Edits to a helical minibinder against a CaMKII association domain

The target was a Guillardia theta protein containing a calcium/calmodulin-dependent protein kinase II association domain, modelled with this sequence: MSFGRAEEGVVKALQDILESAGNKDWEKYEKLCDKDITCFEPESVGNVAKGLAFHKYYFDLPSGPSSGIKNNVTLADLNVRILGEGNSAVACYNRLIQKLEDGSPVTVKSHESRVFEMKQGKWVCVHFHRS

The starting minibinder had 94 residues: SDDEDLEELLEEFEEFVRRIAKREKLSPFEQRQDDMLILYFFQTVLERAIERGGDADEVFEYFVRHLRQFFPDQPEALQNLVSVMRSFRDDHKQ

The site included the target's helical residues P42, E43, S44, A53, F54, Y57, Y58 and D60, and its loop residues V45, N47 and K50. The binder faced them with helices 2 and 4. All structures and outcomes here were predicted, and nothing was measured. Each trial edited the parent sequence, meaning the best binder so far, and was compared with it.

Trial 1 made Y40I and M88's introduction, F88M, and was predicted to bind more tightly. Y40 had touched only target N47, whereas I40 also reached S44 and F54, and binder L37 gained contact with target V45. M88 kept the contacts with target A53 and F54. The compact isoleucine may have fitted better, though neither edit was tested alone. Both were carried forward.

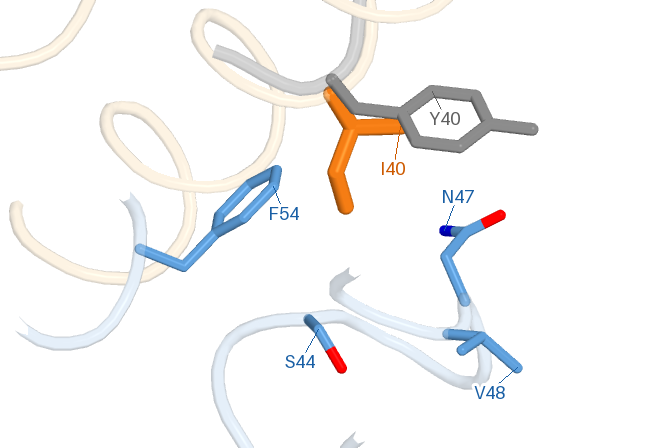
Y40I with target S44, N47, V48 and F54, showing the old side chain in gray, the new in orange and the target in blue. In every panel, a dashed line is a polar contact in that particular model; the description keeps to bonds found in a majority of the models.

Trial 2, with F29M, Q33K and L39I, was predicted to bind much more weakly. M29 kept target E43 but lost P42, while K33 and I39 retained their partners. Aromatic rings often stack well on proline, so losing that pairing may have contributed.

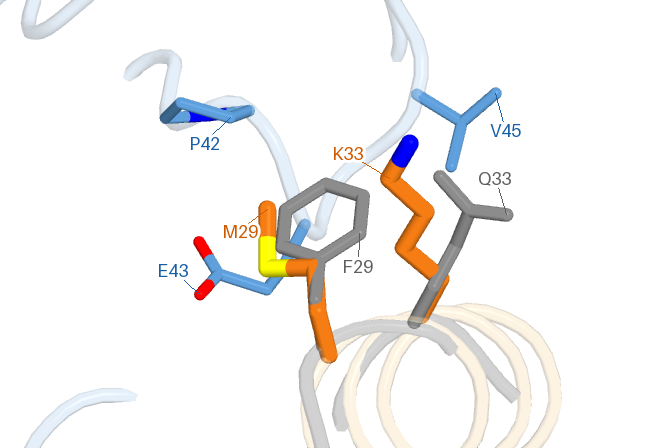
Q33K and F29M with target P42, E43 and V45.

In trial 3, M36F, L39M and H92A gave tighter predicted binding. M36 had lain against target E43, F54, Y57 and Y58, and F36 added E41 and S44, suggesting that a ring filled this aromatic pocket more completely. M39 stayed on target F54 and Y57, and position 92 had no steady contact before or after. All three edits entered the parent sequence, their separate effects unknown.

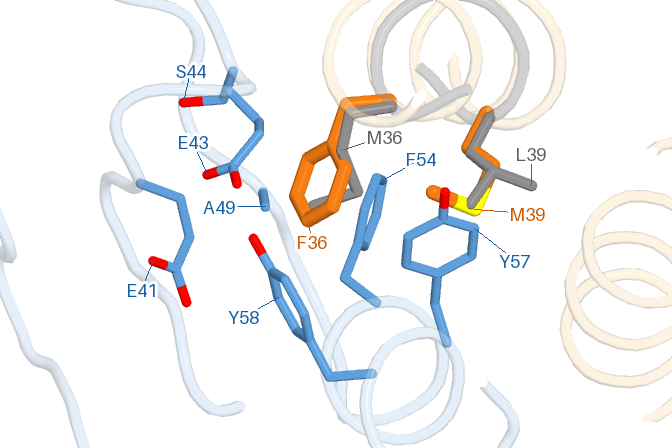
M36F and L39M with target E41, E43, S44, F54, Y57 and Y58.

Trial 4 paired F36I with E47S, and predicted binding was about the same. I36 lost target E41 but still touched F54, Y57 and Y58, while S47 gave up a salt bridge to target K50. Apparently neither lost contact was essential. The parent sequence stayed as it was.

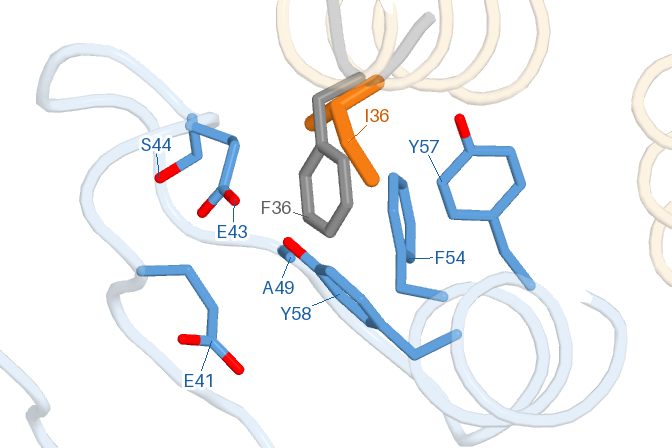
F36I with target E41, F54, Y57 and Y58.

With F36V, M39Y and E47V, trial 5 was predicted to bind more weakly. The smaller V36 lost target E41 and Y58, and V47 could not pair with target K50. Y39 kept the methionine's partners, but binder I40 and Q43 both came off target F54, perhaps crowded by the tyrosine.

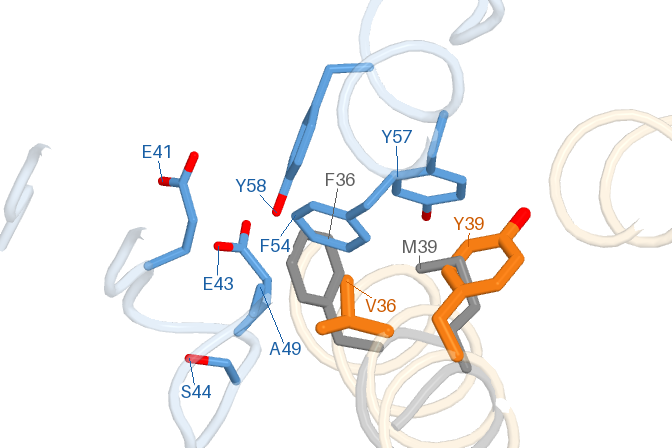
F36V and M39Y with target E41, F54, Y57 and Y58.

Trial 6 introduced D35P and S87G, and predicted binding weakened. P35 still touched target Y57 but lacked the aspartate's hydrogen bond to it, and binder R32 and F36 lost Y57 while gaining backbone hydrogen bonds to target Y58. G87 lost a faint contact with target A53. Proline and glycine may also have unsettled their helices.

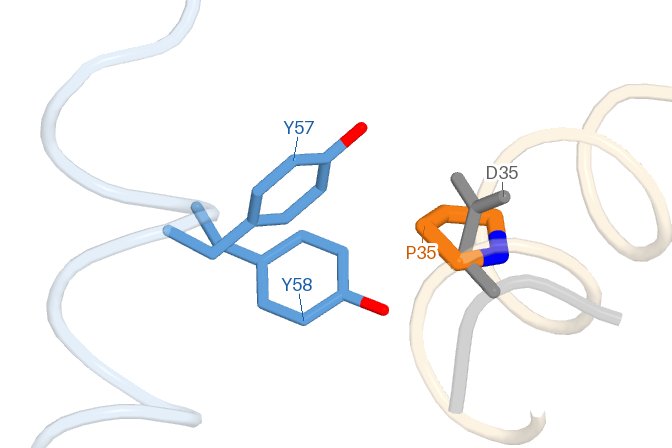
D35P with target Y57 and Y58.

L10V and Q79K, in trial 7, left predicted binding essentially unchanged and were not kept. Neither position, in helices 1 and 4 respectively, had lasting contact with the target before or after.

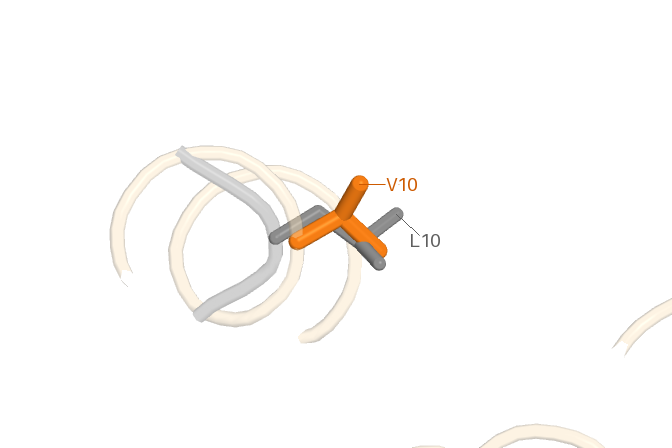
L10V, with no target residue near enough to draw.

Trial 8 combined F36L, V84A and M88A and was predicted to bind far more weakly. L36 lost target E41 and F54, A84 lost target A53, and A88 only grazed A53 and no longer reached F54. Shrinking these side chains together probably left the hydrophobic patch poorly covered.

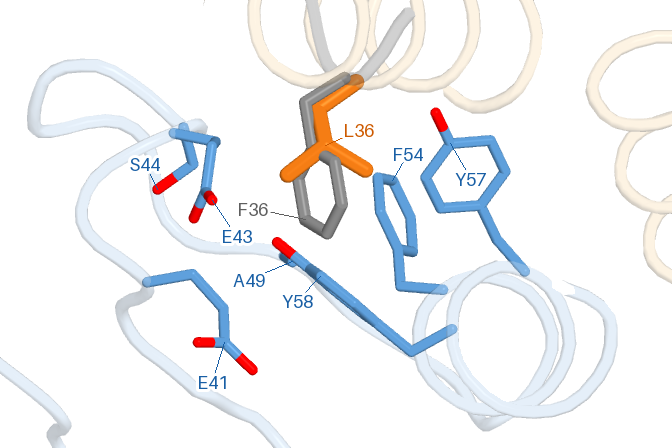
F36L with target E41, F54, Y57 and Y58.

For trial 9, F29L, Q33I and S87P, the prediction was weaker binding. Like methionine earlier, L29 lost target P42, whereas I33 kept target E43 and V45. P87 lost the light touch on target A53 and may have distorted helix 4, where binder N80 came away from target D60.

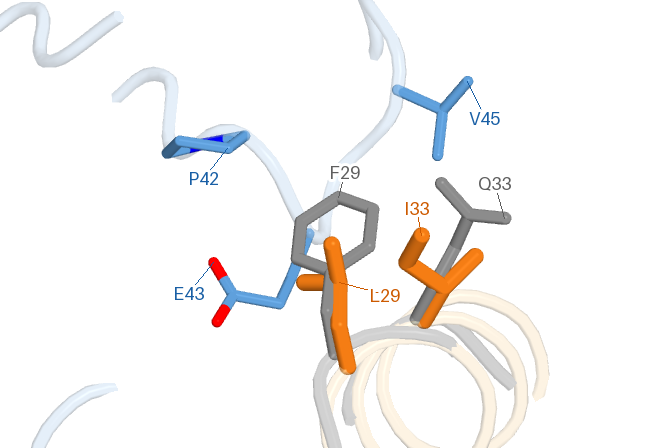
Q33I and F29L with target P42, E43 and V45.

Trial 10 made L37N and M39Y and was predicted to bind much more weakly. L37 had rested on target V45, but the polar N37 merely brushed target N47. Y39 again touched target F54 and Y57. Losing the leucine-valine contact plausibly hurt, though the tyrosine, also present in trial 5, could have shared the blame.

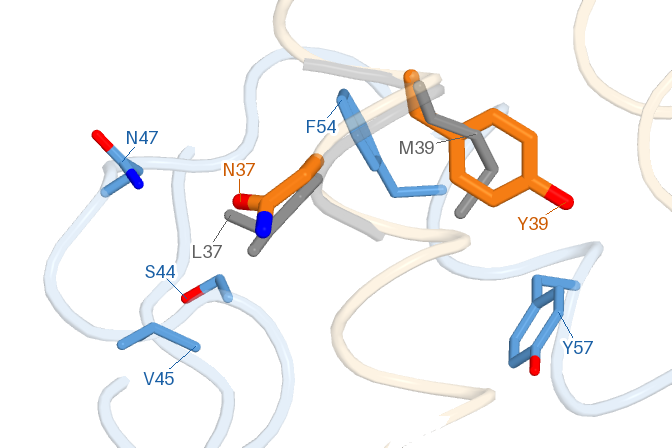
M39Y and L37N with target V45, N47, F54 and Y57.

F36L and E47K weakened predicted binding in trial 11. L36 again lost target E41 and F54, whereas the equally sized isoleucine had kept F54, so shape may have mattered. K47 replaced the salt bridge to target K50 with a potentially repulsive like charge, and binder Q43 stopped packing against that lysine.

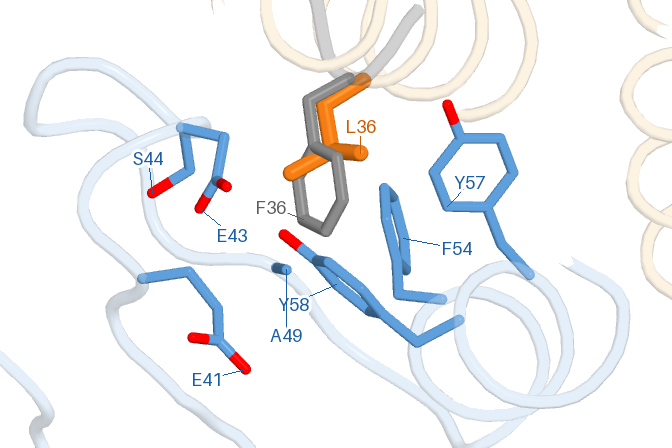
F36L with target E41, E43, S44 and F54.

Trial 12, carrying Q31E, Q33H and S87D, was predicted to bind far more weakly. E31 lost a marginal contact with target Y57, H33 lost target V45, and D87 only skimmed target A53 and K56. Binder F29 also left target P42 and E43, and binder R32 stopped packing against E43, suggesting that this end of helix 2 had loosened.

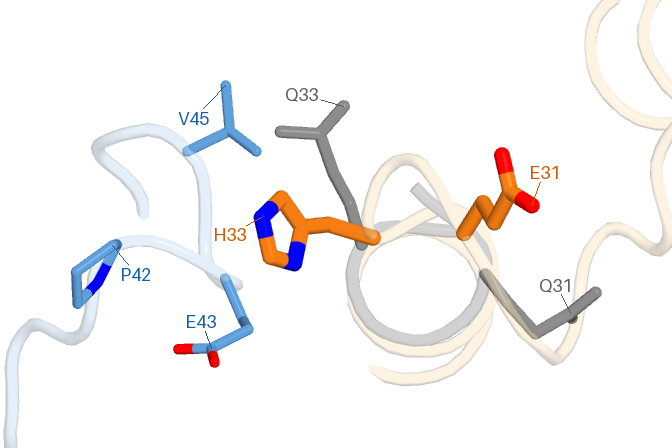
Q33H and Q31E with target P42, E43 and V45.

In trial 13, Q33E, E76W and M88N gave much weaker predicted binding. The complex could not be modelled reliably, so no new contacts explain the result. Q33 had sat against target E43, where another acid might be repelled, and M88 against target A53 and F54, an unlikely home for asparagine. E76 had made no steady contact.

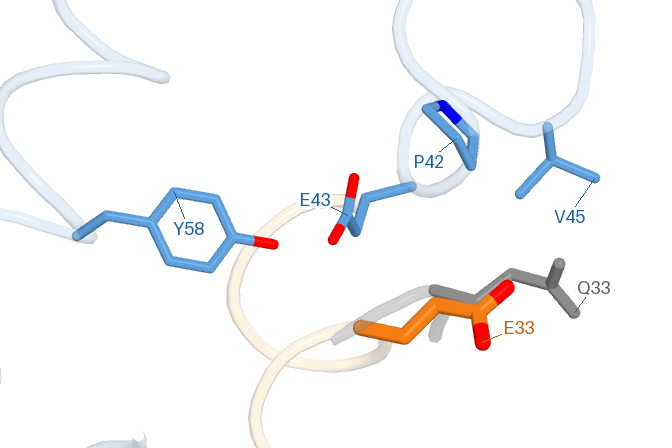
Q33E with target P42, E43, V45 and Y58.

Trial 14 made M39L, Y62R and M88F and was predicted to bind more weakly. L39 kept target F54 but lost Y57, F88 retained target A53 and F54, and position 62 in helix 3 stayed off the interface. Binder D91 gained a salt bridge to target K35. The result hinted that one or both methionines helped, although R62 could have disturbed the fold.

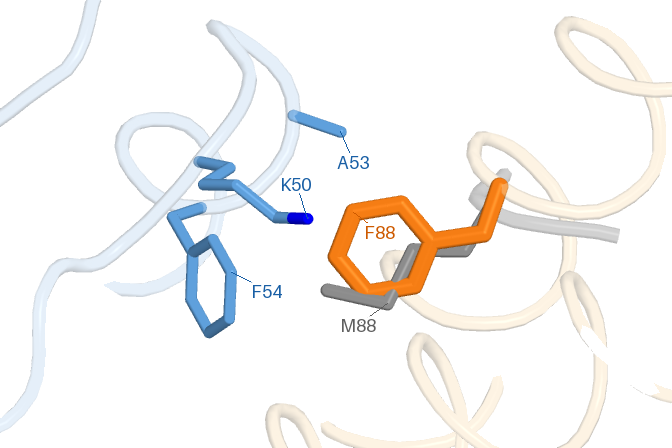
M88F with target K50, A53 and F54.

Predicted binding held about level in trial 15, with R32G, N80A and V84L. G32 gave up the salt bridge to target E43 and most of its packing, A80 lost target Y57 and D60, and L84 traded target A53 for K56 while keeping Y57. Either the lost contacts mattered little or the leucine compensated. The edits were not kept.

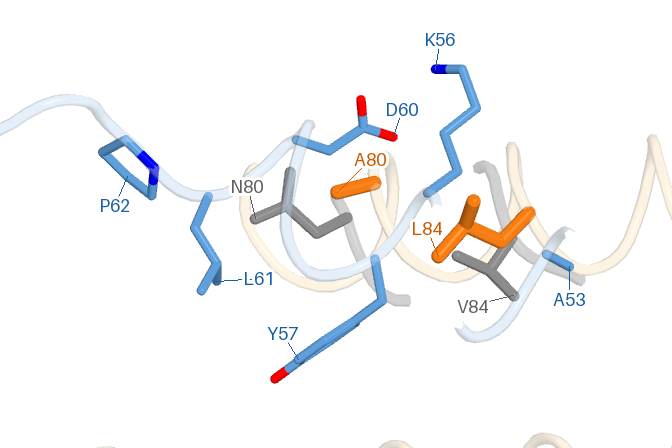
V84L and N80A with target A53, K56, Y57 and D60.

Trial 16, D35L with E47L, was predicted to bind much more weakly. The leucines removed the hydrogen bond to target Y57 and the salt bridge to target K50. As with D35P, binder R32 and F36 also lost Y57. Since trial 4 had tolerated losing the salt bridge, D35L seemed the likelier cause.

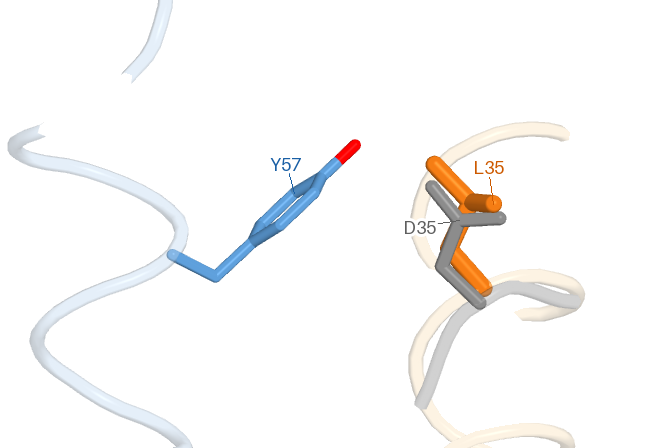
D35L with target Y57.

With F36G and L37V, trial 17 was predicted to bind far more weakly. G36 made a backbone hydrogen bond to target Y58 but lost all of the ring's packing, probably leaving the pocket empty. V37 still touched target V45, while binder F29 and R32 stopped packing against target E43.

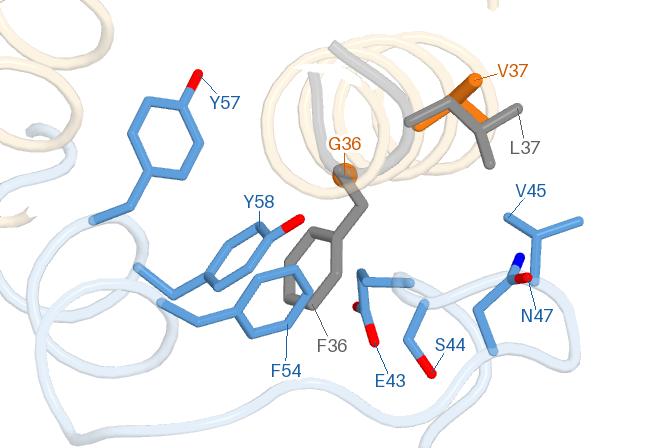
F36G and L37V with target E43, V45, F54, Y57 and Y58.

The best design came from trial 3, carried M36F, L39M, Y40I, F88M and H92A, and was predicted to bind far more tightly than the start: SDDEDLEELLEEFEEFVRRIAKREKLSPFEQRQDDFLIMIFFQTVLERAIERGGDADEVFEYFVRHLRQFFPDQPEALQNLVSVMRSMRDDAKQ

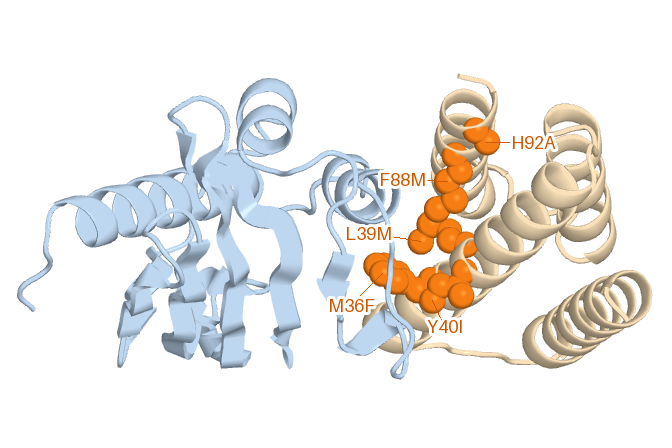
The final complex, with the target pale blue, the binder pale orange and the changed side chains as orange spheres.

Because edits always came in groups, the preferences at single positions are inferences. The predictions favored hydrophobic cover over target F54, Y57 and Y58, centered on binder position 36, where phenylalanine served and isoleucine appeared tolerable. Around it on the binder, they favored isoleucine at 40, flexible methionines at 39 and 88, and valine or leucine at 84. They also favored an aspartate at 35 to hydrogen-bond with target Y57, a ring at 29 against target P42, and glutamine at 33 and leucine at 37 against target V45.

The salt bridges from binder R32 and E47 looked more dispensable. The predictions argued against small side chains at binder positions 36 and 88, polar ones at 37 and 88, tyrosine at 39, a charge at 33, and proline within either contacting helix.